The binder, an antibody Fv, covers an arginine-rich helical surface and the neighboring loops and strands of the bacterial UPF0102 protein UY78_C0012G0010. None of these binders has been made or assayed, so every structure and binding effect is a prediction.

Target: MPSPKRQIGDLGEGVACKYLETKGFRILERNYLRKWGEIDIVAEKAKTLYFVEVKTVSREPREMAASPISRGEPGSGHRPEENVHYRKVQRLRRAIQTYILDRKIKDSQEWQFDIVCVYLDEANKKAKVEVLENIIL

Starting binder: VH: QITLKESGPTLVKPTQTLTLTCTVSGFSVSRHGVNWIRQPPGKALEWLGVIYSNDYKYYNAAFMSRLTITKDNSKNQVVLTMNNMDPVDTATYYCARDSLPGLPGGFAYWGQGTLVTVSS VL: DIQMTQSPSSLSASVGDRVTITCKASQDIEDYLAWYQQKPGKAPKLLIYDASRRFTGVPDRFSGSGYGTDFTFTISSLQPEDIATYFCQQSYDIPLTFGQGTKLEIK

Folding the sequences together gives this model.
């Protein structure tokens, strides 16, 4: 059986896909995985590709990641979390580029990166979805 | 065609502040990151820092106390400021485009470089 | 900081020879490694990224391999125009760091 954390993540991704479909997106791929990184969802709407990361929170909305590094102070790599953030962004950039090359997507193809935040209210058996659109990497 | 060009003084006295401007064309600094890298004569390249399209910055800790990188999206320019210059800072200074979108893991586009000499 | 150590520091070879340069990282960098060519007075030119992928327009005689800490750059058949300094660069952690370079000369 998958862990409770993994089960919550899987549920969140399902909610995100359903939400996107109700908004007119076509889901092209899920869980595009390479050893260097992953993309949770690849979707299309109105001739634009959407690379989507799903973040699932099982309680009140508290974590929003529009830009996890917009603090005004530069990172230096002295703190371990700065290098973790740097590597996470690099892996995501690489995964997107690999998808573009693997699917022979033209340079003229419009695409953007979105974060879909899924807030699960387990007490009330409800879900709330918020989208952070066009995150600049 | 993507180009980057460094401009600024070529001779600086010790303790003075260096200001270099990287002017880019063929891409927008509002969409791509720009790195500063230097090469002392006959030595290895040293990465100084990067400014991303969203204004977030990483600096090499060795230079962080005297280094500032800023940008002006409307002018398509990135500016390096380095305080308290010393003769050991004599180097060719380059700006280079961050590898996204389309070239992860390397700097594909470099300026021609500008030699900055720090001496009395 | 991640140190990048190249060997040899210089080498001399004949046109047509196979040339091999190695780069060792002081810690595991997976395949976040690039190789550059630099001629005197010029900016570096990207040849290889992600340890083994040739950048657009780079001749097939240039190749790279490796994962983790040990990386190899190869010129399969040396040409006269390949006289340059070659160096590696890691992009796994900040600060980004470069190898000291290998100066390649033609006999």
């Amino acid at each position: 059986m998958p862990s409770p954390k993994r089960q919550i993540g899987d549920l969140g991704e399902g909610v995100a896909c359903k939400y996107l479909e109700t908004k007119g997106f076509r889901i092209l791929e899920r869980n595009y995985l390479r050893k260097w990184g992953e993309i949770d969802i690849v979707a299309e709407k109105a001739k634009t590709l959407y690379f989507v990361e799903v973040k699932t929170v099982s309680r009140e909305p508290r974590e929003m990641a529009a830009s996890p590094i917009s603090r005004g102070e530069p990172g230096s790599g002295h703190r371990p979390e700065e290098n973790v953030h740097y590597r996470k962004v690099q892996r995501l950039r690489r995964a997107i580029q690999t998808y573009i090359l693997d699917r022979k997507i033209k340079d003229s193809q419009e695409w953007q990166f979105d974060i879909v935040c899924v807030y699960l209210d387990e007490a009330n058996k409800k879900a709330k979805v918020e989208v952070l659109e066009n995150i600049i990497l | 065609q993507i180009t980057l060009k460094e401009s600024g003084p070529t001779l600086v006295k010790p303790t003075q502040t260096l200001t270099l401007t990287c002017t880019v064309s063929g891409f927008s600094v509002s969409r791509h990151g720009v790195n500063w890298i230097r090469q002392p004569p006959g030595k290895a390249l040293e990465w100084l820092g990067v400014i991303y399209s969203n204004d977030y910055k990483y600096y090499n800790a060795a230079f962080m106390s005297r280094l500032t990188i800023t940008k002006d999206n409307s002018k398509n320019q990135v500016v390096l400021t380095m305080n308290n210059m010393d003769p050991v800072d004599t180097a060719t200074y380059y700006c280079a485009r961050d590898s996204l979108p389309g070239l992860p893991g390397g700097f594909a586009y470099w300026g021609q470089g500008t030699l900055v000499t720090v001496s009395s | 900081d991640i140190q990048m150590t190249q060997s040899p520091s210089s080498l001399s070879a004949s046109v047509g020879d196979r040339v091999t340069i190695t780069c060792k990282a002081s810690q595991d960098i997976e395949d976040y490694l690039a190789w550059y060519q630099q001629k005197p007075g010029k900016a570096p030119k990207l040849l290889i990224y992600d340890a083994s992928r040739r950048f657009t327009g780079v001749p097939d005689r240039f190749s790279g391999s490796g994962y983790g800490t040990d990386f190899t750059f190869t010129i399969s058949s040396l040409q006269p125009e390949d006289i340059a300094t070659y160096f590696c660069q890691q992009s796994y952690d900040i600060p980004l760091t470069f190898g000291q370079g290998t100066k390649l000369e033609i006999k």

Numbering runs sequentially along each chain, without an antibody scheme. Binder residues are marked VH or VL, and unmarked residues belong to the target. Each mutant is compared with the template, the best design so far.

## Mutant 1

Q: VH G33E/N54G/F107L is combined with VL S91N. VH G33 and VH F107 have no steady contact, VH N54 grazes I136, and the VL S91 backbone hydrogen-bonds to Y86. How does the mutant fare?

A: It comes out behind in the prediction, and the template stays. No reliable pose emerges, so contacts cannot explain the loss.

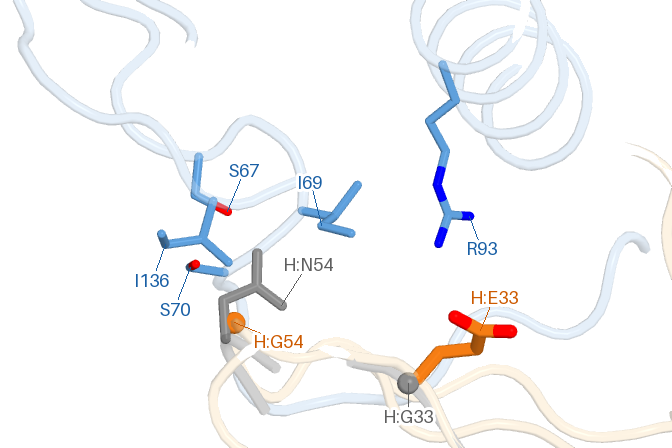
VH N54G/G33E laid onto the template's pose near I69, R93 and I136, with old side chains gray, new ones orange and target residues blue. In every panel, a dashed line is a polar contact in that particular model; only those that persist from model to model count as bonds in the text.

## Mutant 2

Q: VH D98 forms a salt bridge with R93, and VL E30 with R91. VL Y92 rests against R87, and VL I94 against S76, G77 and Y86. What follows from VH D98W with VL E30D/Y92E/I94N?

A: A large predicted loss, so the template is kept. The pose is uncertain, but making packing residues polar while adding a bulky tryptophan may spoil the fit.

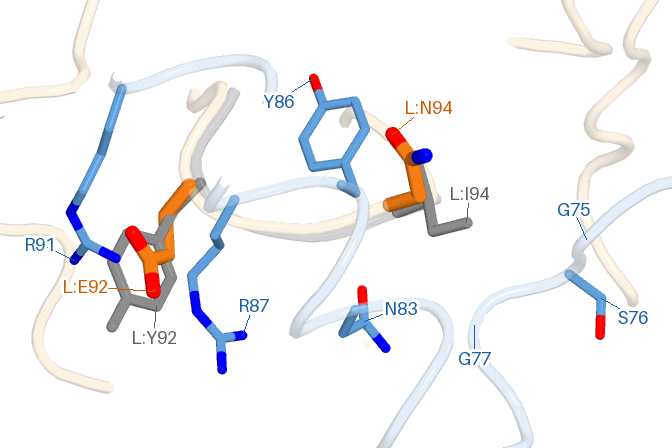
VL I94N/Y92E laid onto the template's pose near S76, G77, Y86 and R87.

## Mutant 3

Q: VH Y58 lies against G75 and Y86, while VH L100 only brushes R93. What does VH Y58R/L100P do?

A: It is expected to hurt and is dropped. The model offers no trustworthy pose. Arginine may be a poor substitute for a ring beside Y86, or proline may distort CDR-H3.

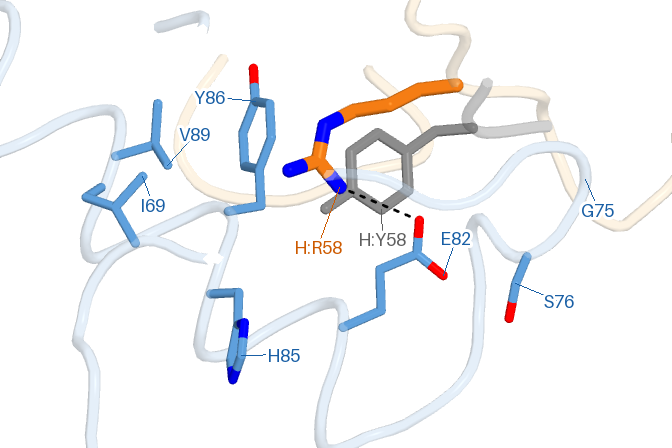
VH Y58R with G75, E82, H85 and Y86.

## Mutant 4

Q: VH G102N/G105P replaces CDR-H3 glycines that lack steady target contacts. What is the effect?

A: It is predicted to be about neutral, leaving the template unchanged. VH N102 packs against W111 and hydrogen-bonds to it, VH P105 meets Q97, and the VH L103 backbone bonds to Q97. The lost bond from VL S91 to Y86, or strain in the loop, may offset these gains.

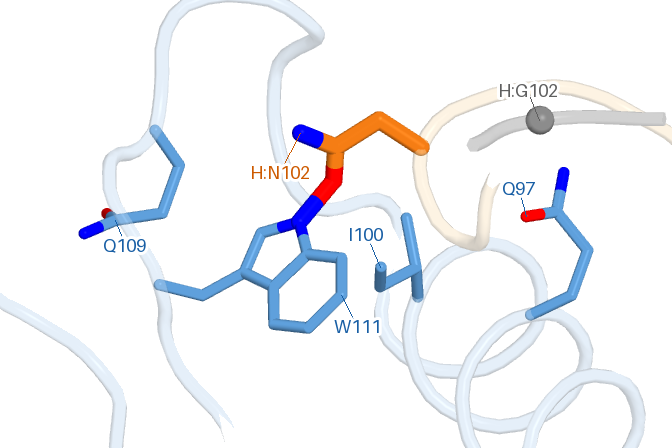
VH G102N with Q97, I100, Q109 and W111.

## Mutant 5

Q: VH Y59 touches P74 and shares a backbone hydrogen bond with G75, and VL D31 forms a salt bridge with R94. How does VH Y59T with VL D31R compare?

A: The calculation disfavors it, and it is set aside. There is no dependable pose, but arginine facing R94 would plausibly turn attraction into repulsion, and threonine offers P74 less surface.

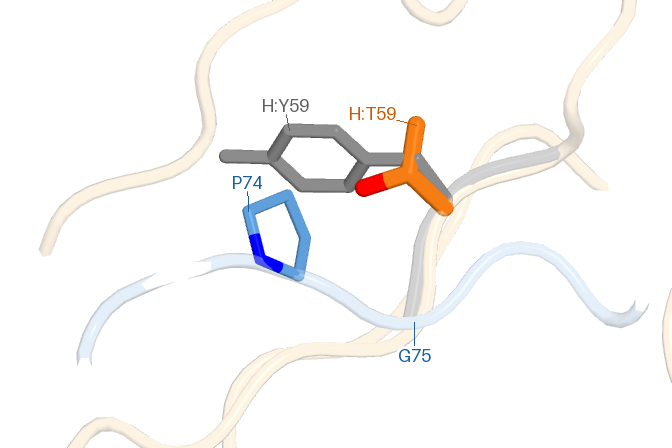
VH Y59T laid onto the template's pose beside P74 and G75.

## Mutant 6

Q: VH G33E/D98V/P101K comes with VL D93N. VH G33 has no steady contact, VH P101 lies against W111, and VH D98 and VL D93 form salt bridges with R93 and R87, respectively. What happens?

A: The mutant comes out ahead in the prediction and becomes the template. VH K101 still meets W111, and VL N93 touches N83 and hydrogen-bonds to R87. VH E33 and VH V98 make no steady contact. Elsewhere, VH Y56 gains packing with S70 and R71, and VH Y58 with I69. Better seating may outweigh the lost salt bridges, though no single mutation can take the credit.

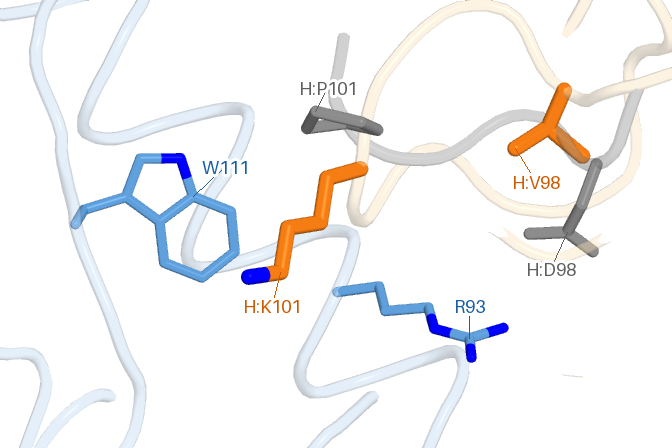
VH P101K/D98V with R93 and W111.

## Mutant 7

Q: VL Y92W enlarges the ring that rests against R87. How does predicted binding respond?

A: It hardly changes, and the template keeps tyrosine. VL W92 reaches R91 as well as R87, but either ring apparently serves about equally well against this arginine surface.

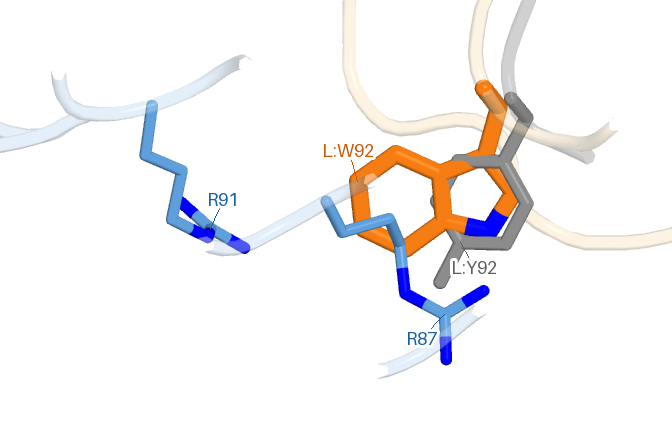
VL Y92W with R87 and R91.

## Mutant 8

Q: VH R31 forms a salt bridge with E110, VH K101 meets W111, VH G102 grazes R93 and Q97, and VL Y32 lies against R94. What comes of VH R31H/K101V/G102E with VL Y32D?

A: The set is predicted to be deleterious and is discarded. In a shifted pose, VH H31 only brushes D107, VH V101 meets L101, and VH E102 and VL D32 find no steady partner. VL D31 also loses its bridge to R94. Adding acids near arginines seems insufficient when the existing fit is disturbed.

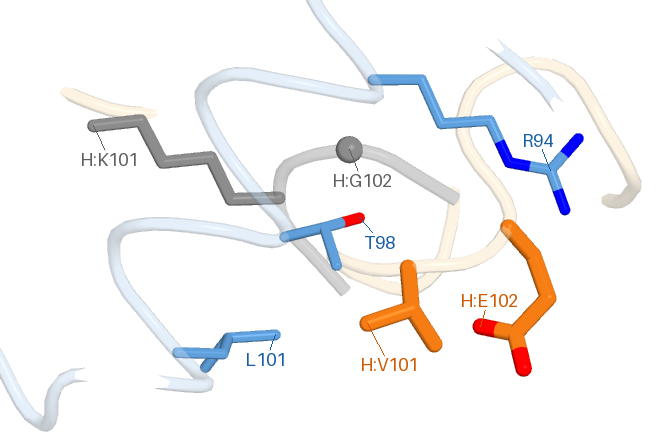
VH K101V/G102E near R94, T98 and L101, with the template laid onto the new pose.

## Mutant 9

Q: In CDR-H3, VH P104 sits against Q90 and R94. What does VH P104V bring?

A: A predicted gain, making this the new template. VH V104 packs against R93, R94 and Q97, and its backbone hydrogen-bonds to Q97. VH Y52 gains a bond to R93, while VH R31 loses its bridge to E110. Replacing proline frees a backbone NH and relaxes the loop, which probably lets it settle against the helix.

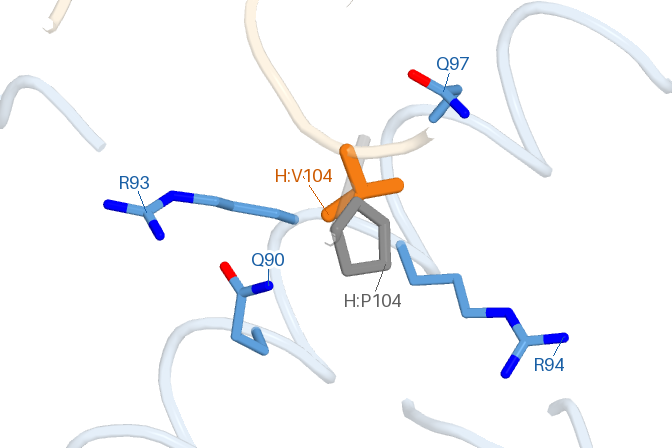
VH P104V with Q90, R93, R94 and Q97.

## Mutant 10

Q: VH Y56 touches I69, VH Y58 touches G75 and Y86, and VH Y59 meets P74 and bonds to the G75 backbone. VL Y32 rests on R94. How does VH Y56E/Y58G/Y59S with VL Y32L fare?

A: It falls far behind in the prediction, so the template stands. The binder adopts a different pose in which none of the new residues makes steady contact. As a group, the tyrosines probably supply broad surfaces that hold the binder in place.

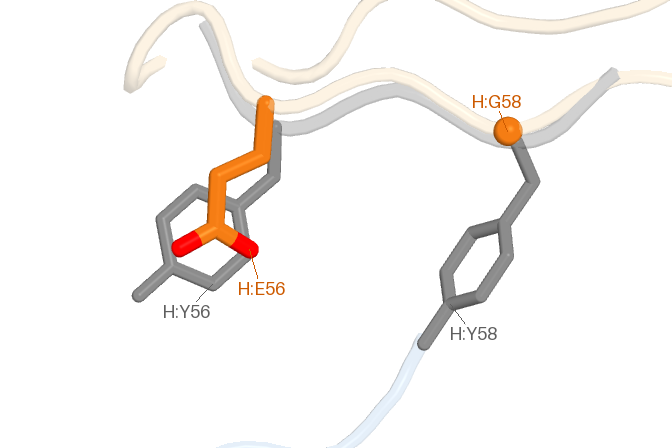
VH Y56E/Y58G, with the template laid onto the new pose and no target residue near enough to draw.

## Mutant 11

Q: VH L103 nestles among R93, I96, Q97 and W111, and VL Y32 lies against R94. What is the effect of VH L103Y with VL Y32L?

A: The pair is expected to hurt and is not kept. VH Y103 contacts R93, R94 and Q97, hydrogen-bonding to R94, but leaves I96 and W111. VL L32 scarcely reaches R94. Lost packing at either position could be responsible.

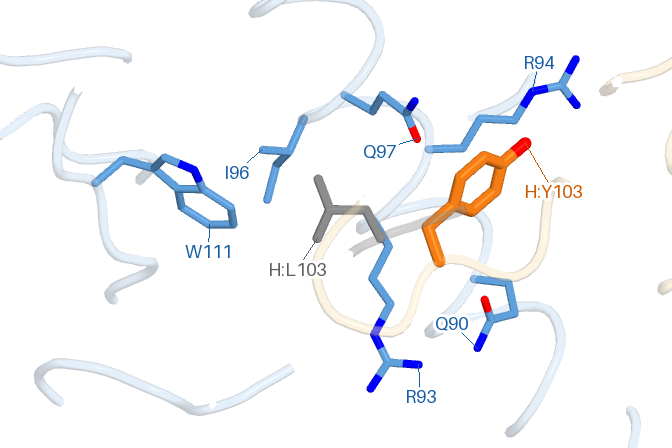
VH L103Y with R93, R94, I96, Q97 and W111.

## Mutant 12

Q: Neither VH G102 in CDR-H3 nor VL F55 in CDR-L2 steadily contacts the target. What happens with VH G102S and VL F55L?

A: The calculation favors the pair, and both enter the template. VH S102 merely grazes Q97, and VL L55 has no steady contact, so direct contacts do not explain the gain. The effect may be indirect: VH R31 now packs against E110 and hydrogen-bonds to Q112, and VH H32 bonds to E110, although some CDR-H2 contacts disappear.

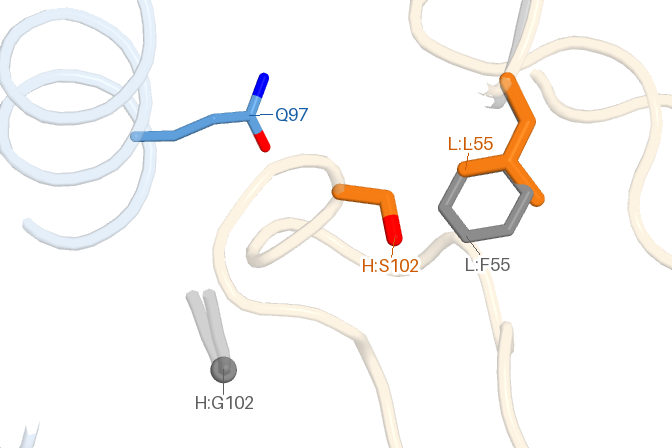
VH G102S and VL F55L with Q97, the previous template laid onto the new pose.

## Mutant 13

Q: VH L103 packs among R93, I96, Q97 and W111, with backbone bonds to R93 and Q97. VL Y32 now only skims R87, Q90, R91 and R94. How does VH L103I with VL Y32K compare?

A: It is disfavored by the calculation, and the template remains. VH I103 keeps R93 and W111 but loses I96 and Q97, while VL K32 puts positive charge near R94. Altered branching, repulsion or both may account for the loss.

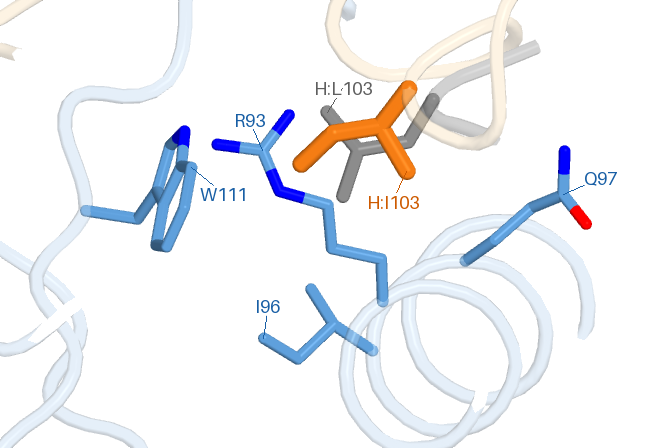
VH L103I with R93, I96, Q97 and W111.

## Mutant 14

Q: VH S102 brushes Q97, and VL N93 lies against N83 and R87. What follows when VH S102G and VL N93D restore the starting residues?

A: A predicted loss, so neither is adopted. VL D93 keeps N83 and forms a salt bridge with R87, and VH G102 still grazes Q97, but the CDR-H1 contacts with E110 and Q112 vanish. Those contacts arrive and leave with VH S102, suggesting that serine supports them, though no mutant isolates it.

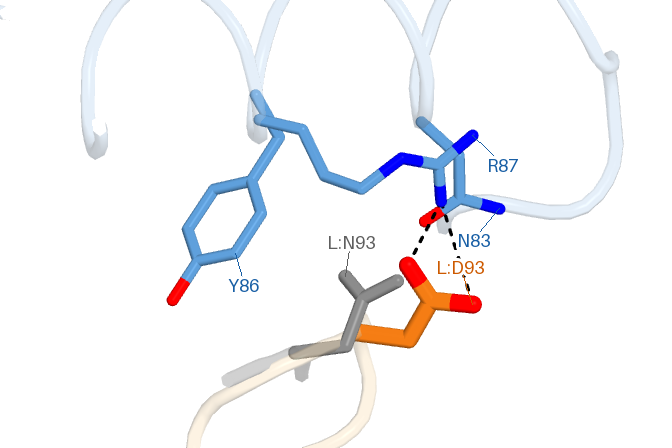
VL N93D with N83, Y86 and R87.

## What this target wants

The best design is mutant 12, carrying VH G33E/D98V/P101K/G102S/P104V and VL F55L/D93N. It comes out far ahead of the start in the prediction, and its interface is modelled with moderate confidence.

Final binder: VH: QITLKESGPTLVKPTQTLTLTCTVSGFSVSRHEVNWIRQPPGKALEWLGVIYSNDYKYYNAAFMSRLTITKDNSKNQVVLTMNNMDPVDTATYYCARVSLKSLVGGFAYWGQGTLVTVSS VL: DIQMTQSPSSLSASVGDRVTITCKASQDIEDYLAWYQQKPGKAPKLLIYDASRRLTGVPDRFSGSGYGTDFTFTISSLQPEDIATYFCQQSYNIPLTFGQGTKLEIK

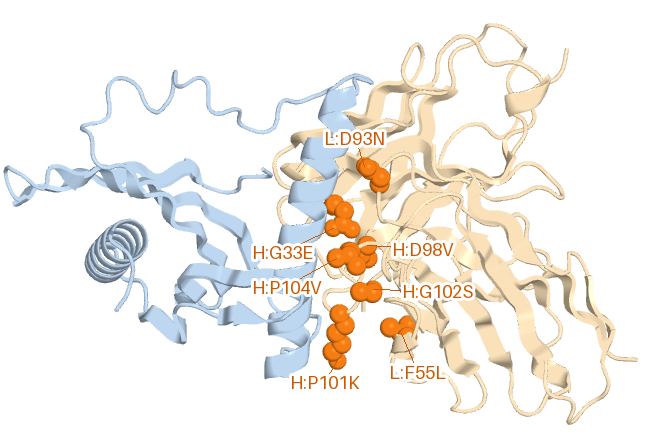
The final complex, with the target pale blue, the binder pale orange and side chains that differ from the start as orange spheres.

The predictions favor a CDR-H3 that fits closely against the target's helix. Leucine suits VH 103, beside I96 and W111, and valine at VH 104 is the only gain traced to a single mutation. Both also bond to the helix through their backbones. Serine at VH 102 may help CDR-H1 reach E110 and Q112.

Around this core, the favored design pairs acids with arginines: VH E33 with R93, and VL D31 and VL D50 with R94. It keeps tyrosines at VH 56, 58 and 59 against the G72 to G75 loop, H85 and Y86, with hydrophobic VL I94 also meeting Y86. Beside R87, VL 92 accepts tyrosine or tryptophan, and neutral asparagine suffices at VL 93.

Judging from mutants with several mutations, the predictions disfavor positive charge at VL 31 or 32 near R94, removal of the CDR-H2 tyrosines, and replacement of VL Y32 or VH L103. An added contact or salt bridge does not by itself ensure better predicted binding.